The starting design was a nanobody modelled against a QueD-like queosine biosynthesis protein.

Target sequence: MITVTVKHHFSAGHRIPGLPGPGGKCTNLHGHTFGVEWTFRTDSVLVEGIEFAAVKKVLRDWVNTNLDHGYILGVDDTVVISFLEELGSKHYLLSTPPTTEAIASEIATATMVLLPNDDLVSVLVTEGPHNEARWSK

Starting design: QVQLQESGGGLVQPGGSLRLSCAASGSISSYAVLGWYRQPPGKQREWVATILKSGQIYYADSVKGRFAISRDNAKNTVYLQMNDLKPEDTAVYYCNATRVGDDSWGQGTQVTVSS

This is the structural model for those sequences.
Amino acid sequence: MITVTVKHHFSAGHRIPGLPGPGGKCTNLHGHTFGVEWTFRTDSVLVEGIEFAAVKKVLRDWVNTNLDHGYILGVDDTVVISFLEELGSKHYLLSTPPTTEAIASEIATATMVLLPNDDLVSVLVTEGPHNEARWSK
Amino acid sequence: QVQLQESGGGLVQPGGSLRLSCAASGSISSYAVLGWYRQPPGKQREWVATILKSGQIYYADSVKGRFAISRDNAKNTVYLQMNDLKPEDTAVYYCNATRVGDDSWGQGTQVTVSS
């Protein structure tokens, strides 16, 4: 089995309402540089450079269009959504609170829609230098 | 703060349909977020569907493809068309309207899906 990895990053704000204790800082709107790594399984020893470059472009364009320089929010966070709607500020909504795990899962779901013929194995999302979550098939 | 009143709930057989209405006491056109929530028996309230002032629509996975949210600003009403109803859709349904400084909820309408 051979795997190929695509890497990217983006800057986005988010918050997770109602977290107690040290996680309570995440109830404030705040931002991170998020790292993203997609891992694909392939049957060939090496993917041709053109095909791999096309996969990279699709994934990076999606992140840049939908996530980068915006806010990632849960659909229940209607107060913040209302504020961003009034400003016309870029935002992306999840059906759950936007934890690192939820963001990884959403990127994986979007990737499988964008690249249905590529065998996505995992998506790793890093949140600053110390936090990460991995979605695995 | 707008007052919201849901209607259209009732008892229905599995596979049936209902349309819920949420009538507002004033204009809903200024509300950035309109939505439906439900509270199943003995469970916490859960999100069902959202329609933004921009026109963007979102659904919970459990209802996607079966439910449709819409709004009629001229009638100050939000709708939830519920098709292919299942017993797990049994709940009190609440409508919500949110804008900066204003988060309004209705009193709820009961939907019961039973043989």

All structures were computer-generated, and binding effects were predicted from them rather than measured. Residues are numbered sequentially along each chain, not by an antibody scheme.

The nanobody sat against a target helix and the neighbouring loops and strand. Along the helix, A32 and V33 of CDR1 covered target T78, I81, S82 and E85. In CDR3, T98 hydrogen-bonded to target T78 and, through backbone, S82, while V100 met target F83. In CDR2, L52 lay against target I81 and E85, S54 hydrogen-bonded to E85, and Y58 reached L93 on the target's strand. From the framework, Y37 hydrogen-bonded to target D76, and W47 rested on target V75 and S95.

## Round 1: Y58F

Judged against the starting design, the Y58F variant's predicted hold on the target was looser. The substitution removed only the hydroxyl from the CDR2 ring beside target L93, but the variant could not be placed reliably, leaving no contacts to explain the loss. It was dropped.

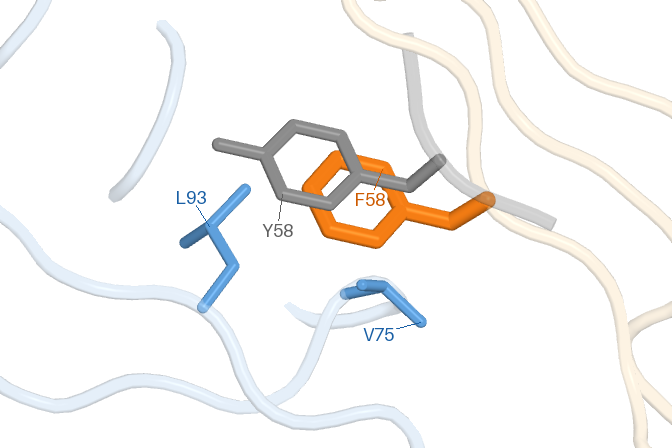
Y58F is shown with target V75 and L93, with the old side chain gray, the new one orange and target residues blue. Throughout, dashed lines are the polar contacts of just the one model drawn; the text follows the consensus of the predictions, so the two can differ.

## Round 2: T50I, Y58F, T98N

Together, T50I, Y58F and T98N made for a better predicted binder. In CDR2, I50 reached target V75 where threonine had lacked a stable contact, and F58 met both V75 and L93. The longer amide of N98 stayed against target T78 but exchanged the hydrogen bond there for one to S82, keeping the backbone bond. Binder W47 gained target D76, while V33 lost target S82 and L52 lost target E85. Nonpolar cover for V75 and the new bond may both have helped, though neither was isolated. All three substitutions were carried forward.

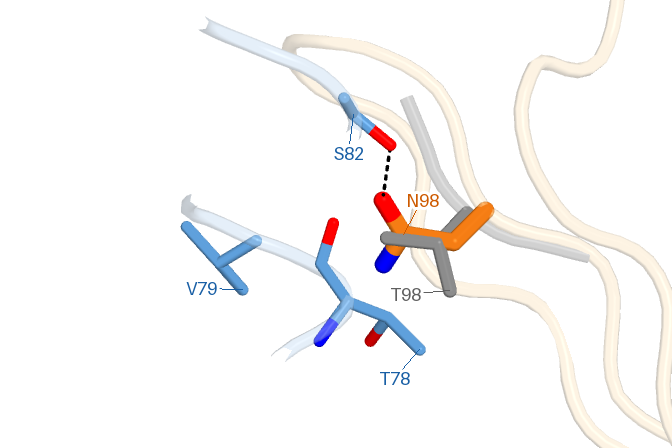
T98N is shown with target T78, V79 and S82.

## Round 3: A32S, F58Y, V100P

Following A32S, F58Y and V100P, the complex showed greatly impaired predicted binding. Binder A32 and V100 had lain along the target helix at S82, E85 and E86, and F58 against target V75 and L93. No dependable arrangement emerged for the variant. Added polarity or a proline constraint on CDR3 could have been responsible, and the set was discarded.

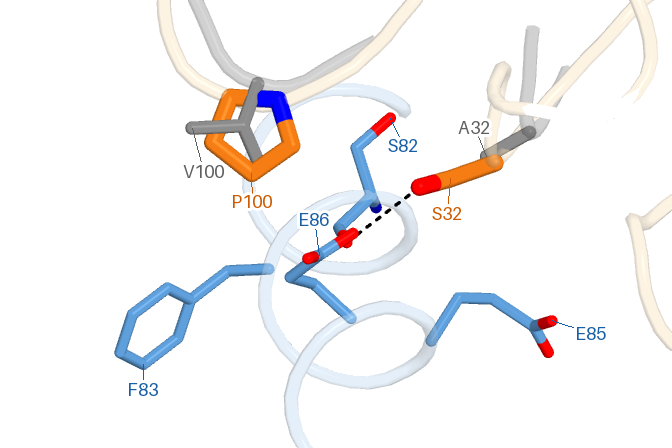
A32S and V100P are shown with target S82, F83, E85 and E86.

## Round 4: L52I

The predicted effect of L52I on binding, judged against the best design so far, was an improvement. Leucine at this CDR2 position had only grazed target I81 and L93, whereas isoleucine settled against L93. Branching nearer the backbone may have fitted this nonpolar surface better. L52I was kept.

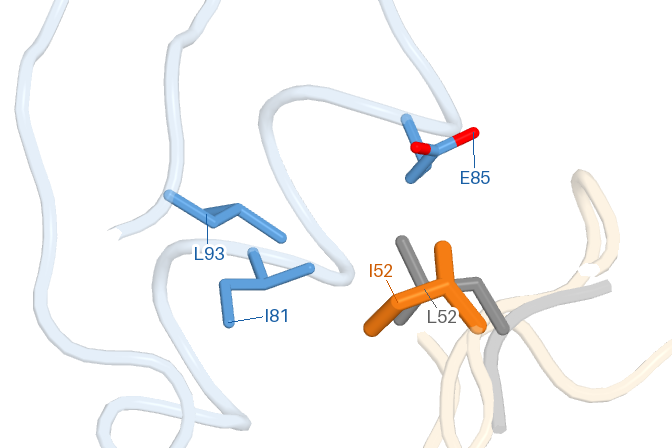
L52I is shown with target I81, E85 and L93.

## Round 5: Q56R

The Q56R variant's modelled hold was looser than that of the best design so far. Glutamine in CDR2 had made no consistent contact, and arginine merely brushed target L93, whose side chain offers a positive charge no partner. Q56 was retained.

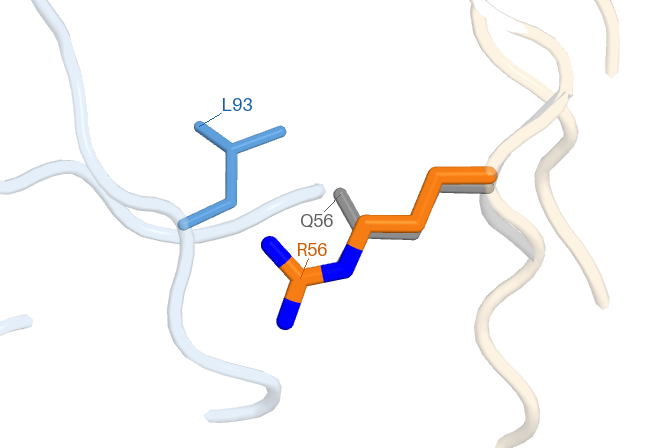
Q56R is shown with target L93.

## Round 6: I50F

Against the target, I50F made for a far worse predicted binder. Binder I50 had rested against the target loop at V75 and D76, and with phenylalanine the nanobody found no reliable placement. The ring was possibly too bulky for that space, and I50 stayed.

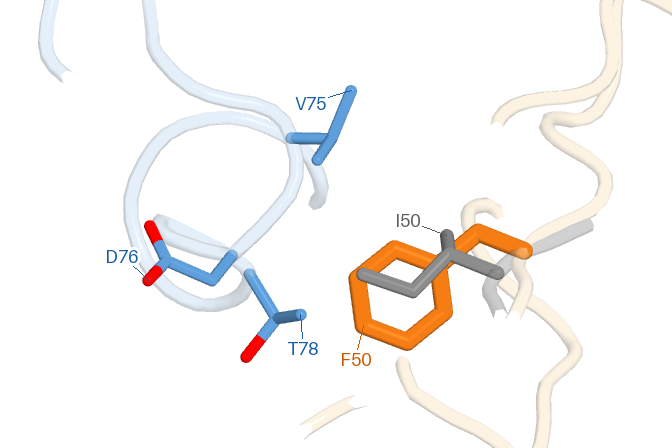
I50F is shown with target V75, D76 and T78.

## Round 7: F58Y, R99E, V100I

After F58Y, R99E and V100I, computed binding was severely impaired. In CDR3, R99 had skimmed target S82 and V100 had contacted target S82 and E86, while F58 had covered target V75 and L93. The variant's position was uncertain. A new negative charge near the acidic end of the helix may have contributed, but the effects could not be separated. None was kept.

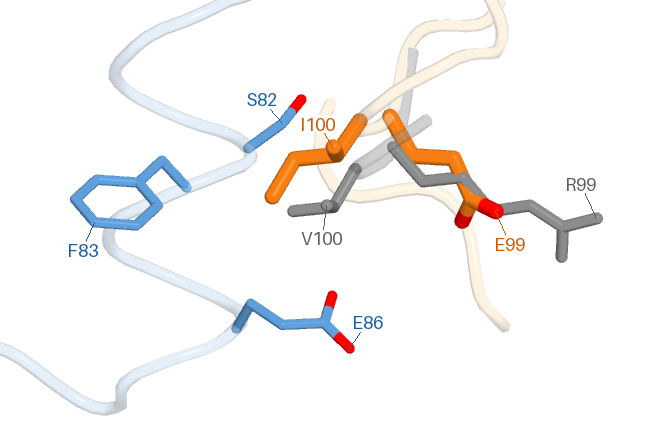
V100I and R99E are shown with target S82, F83 and E86.

## Round 8: F58Y, N98I

The effect of F58Y with N98I was a large reduction in predicted binding. Isoleucine could not reproduce the side-chain hydrogen bond from binder N98 to target S82, and tyrosine returned a hydroxyl to the ring beside target V75 and L93. Either could have mattered, as no trustworthy complex was obtained. Both were rejected.

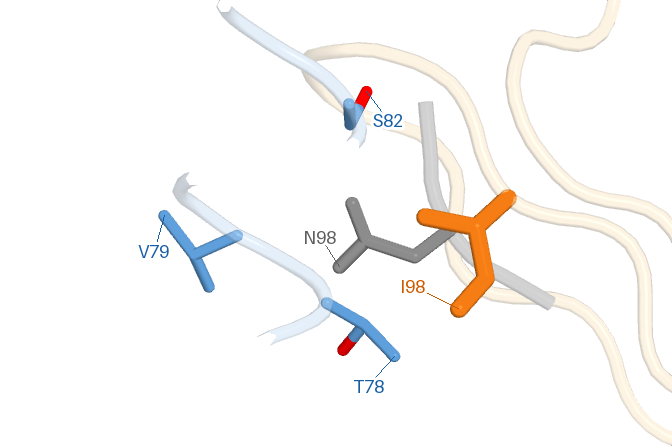
N98I is shown with target T78, V79 and S82.

## Round 9: I52W

Judged against the best design so far, the I52W variant's predicted hold was far looser. Binder I52 had fitted against target L93, whereas the tryptophan variant had no well-defined position. The large indole probably crowded the site, and it was not adopted.

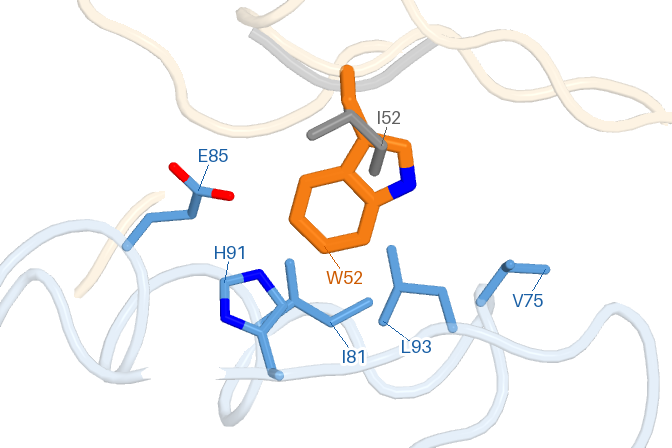
I52W, laid onto the earlier design's pose, is shown with target V75, I81, E85, H91 and L93.

## Round 10: A32H, I52T, F58Y

A32H, I52T and F58Y made for a much worse binder in the prediction. They added bulk where binder A32 had met target S82 and E85, and hydroxyls where I52 and F58 had met target L93. Crowding or poorly accommodated polar groups were plausible causes, although the variant could not be located with confidence. The set was dropped.

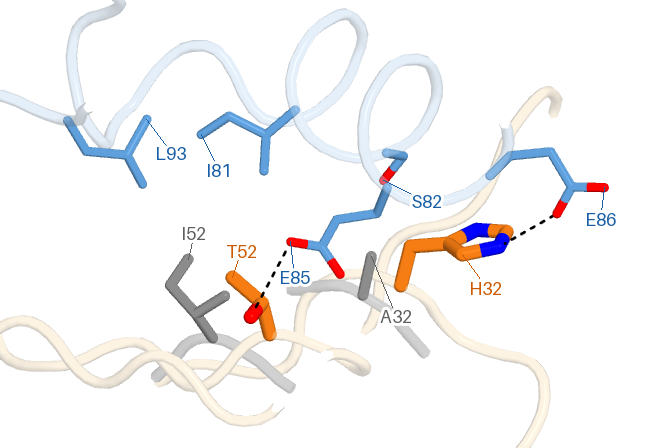
A32H and I52T are shown with target I81, S82, E85, E86 and L93.

## Round 11: A32Y, I52Y, N96L

Following A32Y, I52Y and N96L, the complex showed impaired predicted binding. Binder Y32 kept alanine's contacts and added packing and a hydrogen bond at target E86. Y52 lay against target I81 and L93 and hydrogen-bonded to the V75 backbone. In CDR3, L96 pressed against target T78, which asparagine had only grazed. Binder V33 lost target I81, but the mostly richer contacts did not explain the decline. None was carried forward.

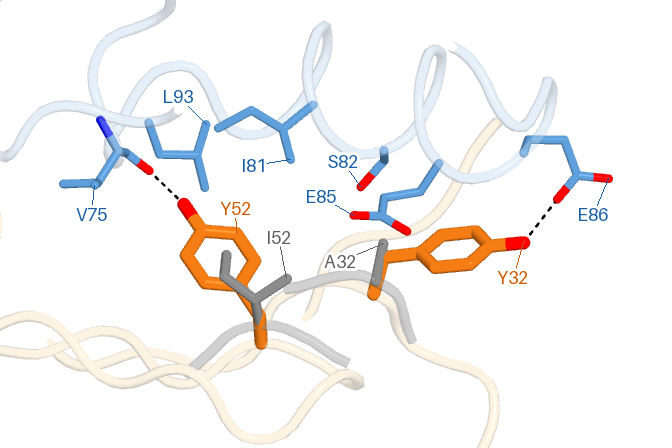
A32Y and I52Y are shown with target V75, I81, S82, E85, E86 and L93.

## Round 12: I50T, I52V

The computed effect of I50T with I52V on binding was an improvement. The restored T50 kept target V75 but released D76, and the smaller V52 kept target L93. Binder Y37 regained its hydrogen bond to D76 as W47 lost contact there, and F58 extended onto target L94 and S95. Trimming both side chains may have let their neighbours settle more favorably. The pair was kept.

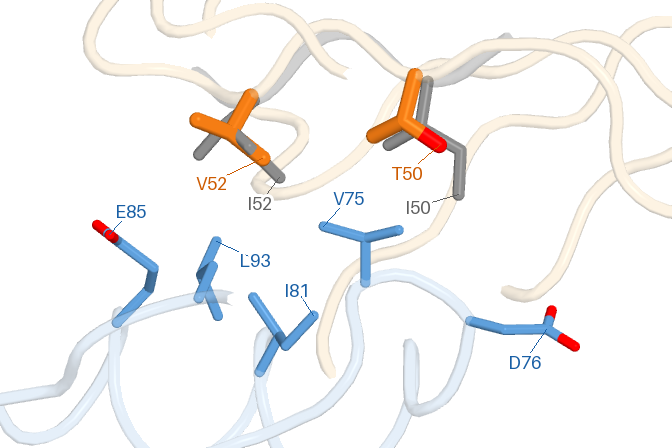
I50T and I52V are shown with target V75, D76, I81, E85 and L93.

## Round 13: F58M

Compared with the best design so far, the F58M variant had a looser predicted hold. Methionine kept target V75, L94 and S95 but lost L93. Binder V52 also left L93 for target E85, to which S54 formed hydrogen bonds. The flat ring may therefore have helped seat CDR2 on the strand. F58 was retained.

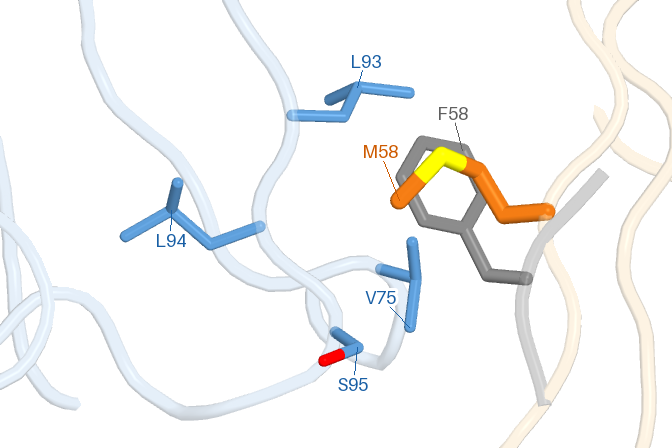
F58M is shown with target V75, L93, L94 and S95.

## Round 14: V52D, R99Y, V100R

Against the target, V52D, R99Y and V100R made for a far worse modelled binder. Aspartate put a charge where binder V52 had met nonpolar target L93. Tyrosine replaced an arginine at the fringe of target S82, and a long arginine replaced the valine beside target S82 and E86. With no credible complex, the cause remained unresolved, and all three were discarded.

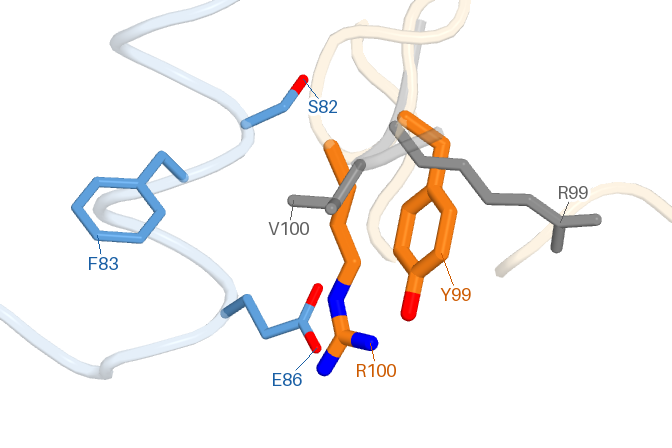
V100R and R99Y, laid onto the earlier design's pose, are shown with target S82, F83 and E86.

## Round 15: V33H, V100H

After V33H and V100H, predicted binding was greatly impaired. Both binder valines had lain on the helix, V33 at target T78 and I81 and V100 at target S82 and E86. The variant had no reliable placement, perhaps because larger, polar rings fitted poorly at one or both sites. The valines stayed.

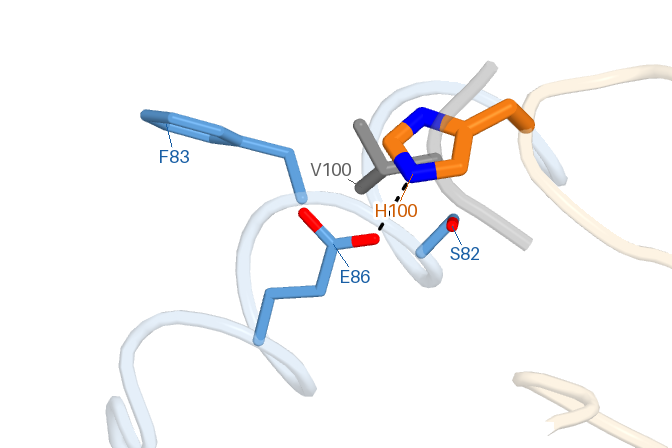
V100H is shown with target S82, F83 and E86.

## Round 16: T50Q, F58L, Y59E

The effect of T50Q, F58L and Y59E, all in CDR2, was a large reduction in expected binding. Q50 stayed against target V75 and added a hydrogen bond to its backbone. L58 kept target V75 and L93 but lost L94 and S95, and E59 gave up tyrosine's faint contact with S95. Binder Y37 lost its bond to target D76, while V52 and S54 engaged target E85. The losses apparently outweighed the gains, and the set was rejected.

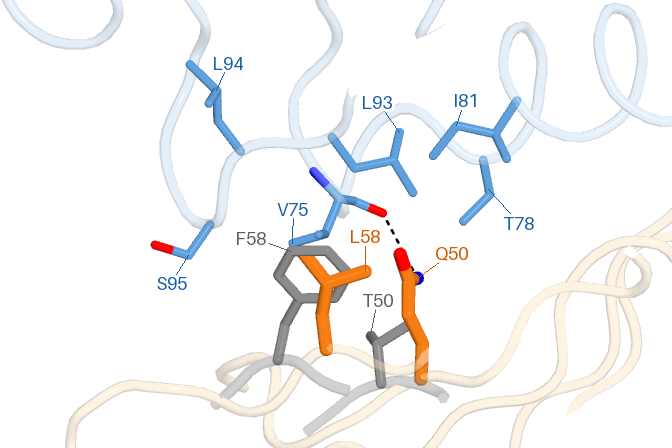
F58L and T50Q are shown with target V75, T78, I81, L93, L94 and S95.

## The final design and the target's preferences

The best design overall came from round 12 and differed from the start by L52V, Y58F and T98N. It was predicted to bind far better than the starting design, with moderate confidence in its interface.

Final design: QVQLQESGGGLVQPGGSLRLSCAASGSISSYAVLGWYRQPPGKQREWVATIVKSGQIFYADSVKGRFAISRDNAKNTVYLQMNDLKPEDTAVYYCNANRVGDDSWGQGTQVTVSS

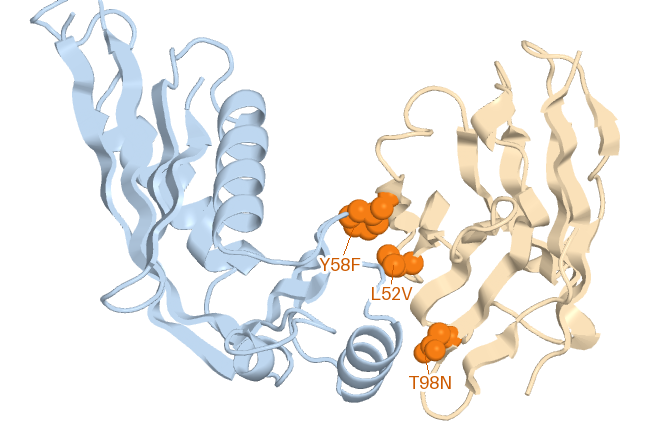
The whole final complex is shown with the target pale blue, the binder pale orange and side chains that differ from the start as orange spheres.

At the target's loops and strand, the predictions favored compact, beta-branched binder residues, T50 against V75 and V52 against L93, beside an F58 ring spanning target V75 and L93 to S95. Phenylalanine depended on context: it fared worse than tyrosine when introduced alone, but later outperformed methionine. Framework W47 and the hydrogen bond from Y37 to target D76 completed this side.

Along the helix, the favored design used small nonpolar A32, V33 and V100, with polar N98 hydrogen-bonding to target T78 and S82. These preferences were less certain because the positions changed only in combinations.

The predictions disfavored aromatic bulk at binder positions 50 and 52, arginine at 56, and the tested combinations that brought charges or histidines to the interface. Extra hydrogen bonds to target E85, E86 or the V75 backbone did not suffice to improve predicted binding, and close fit appeared to matter more.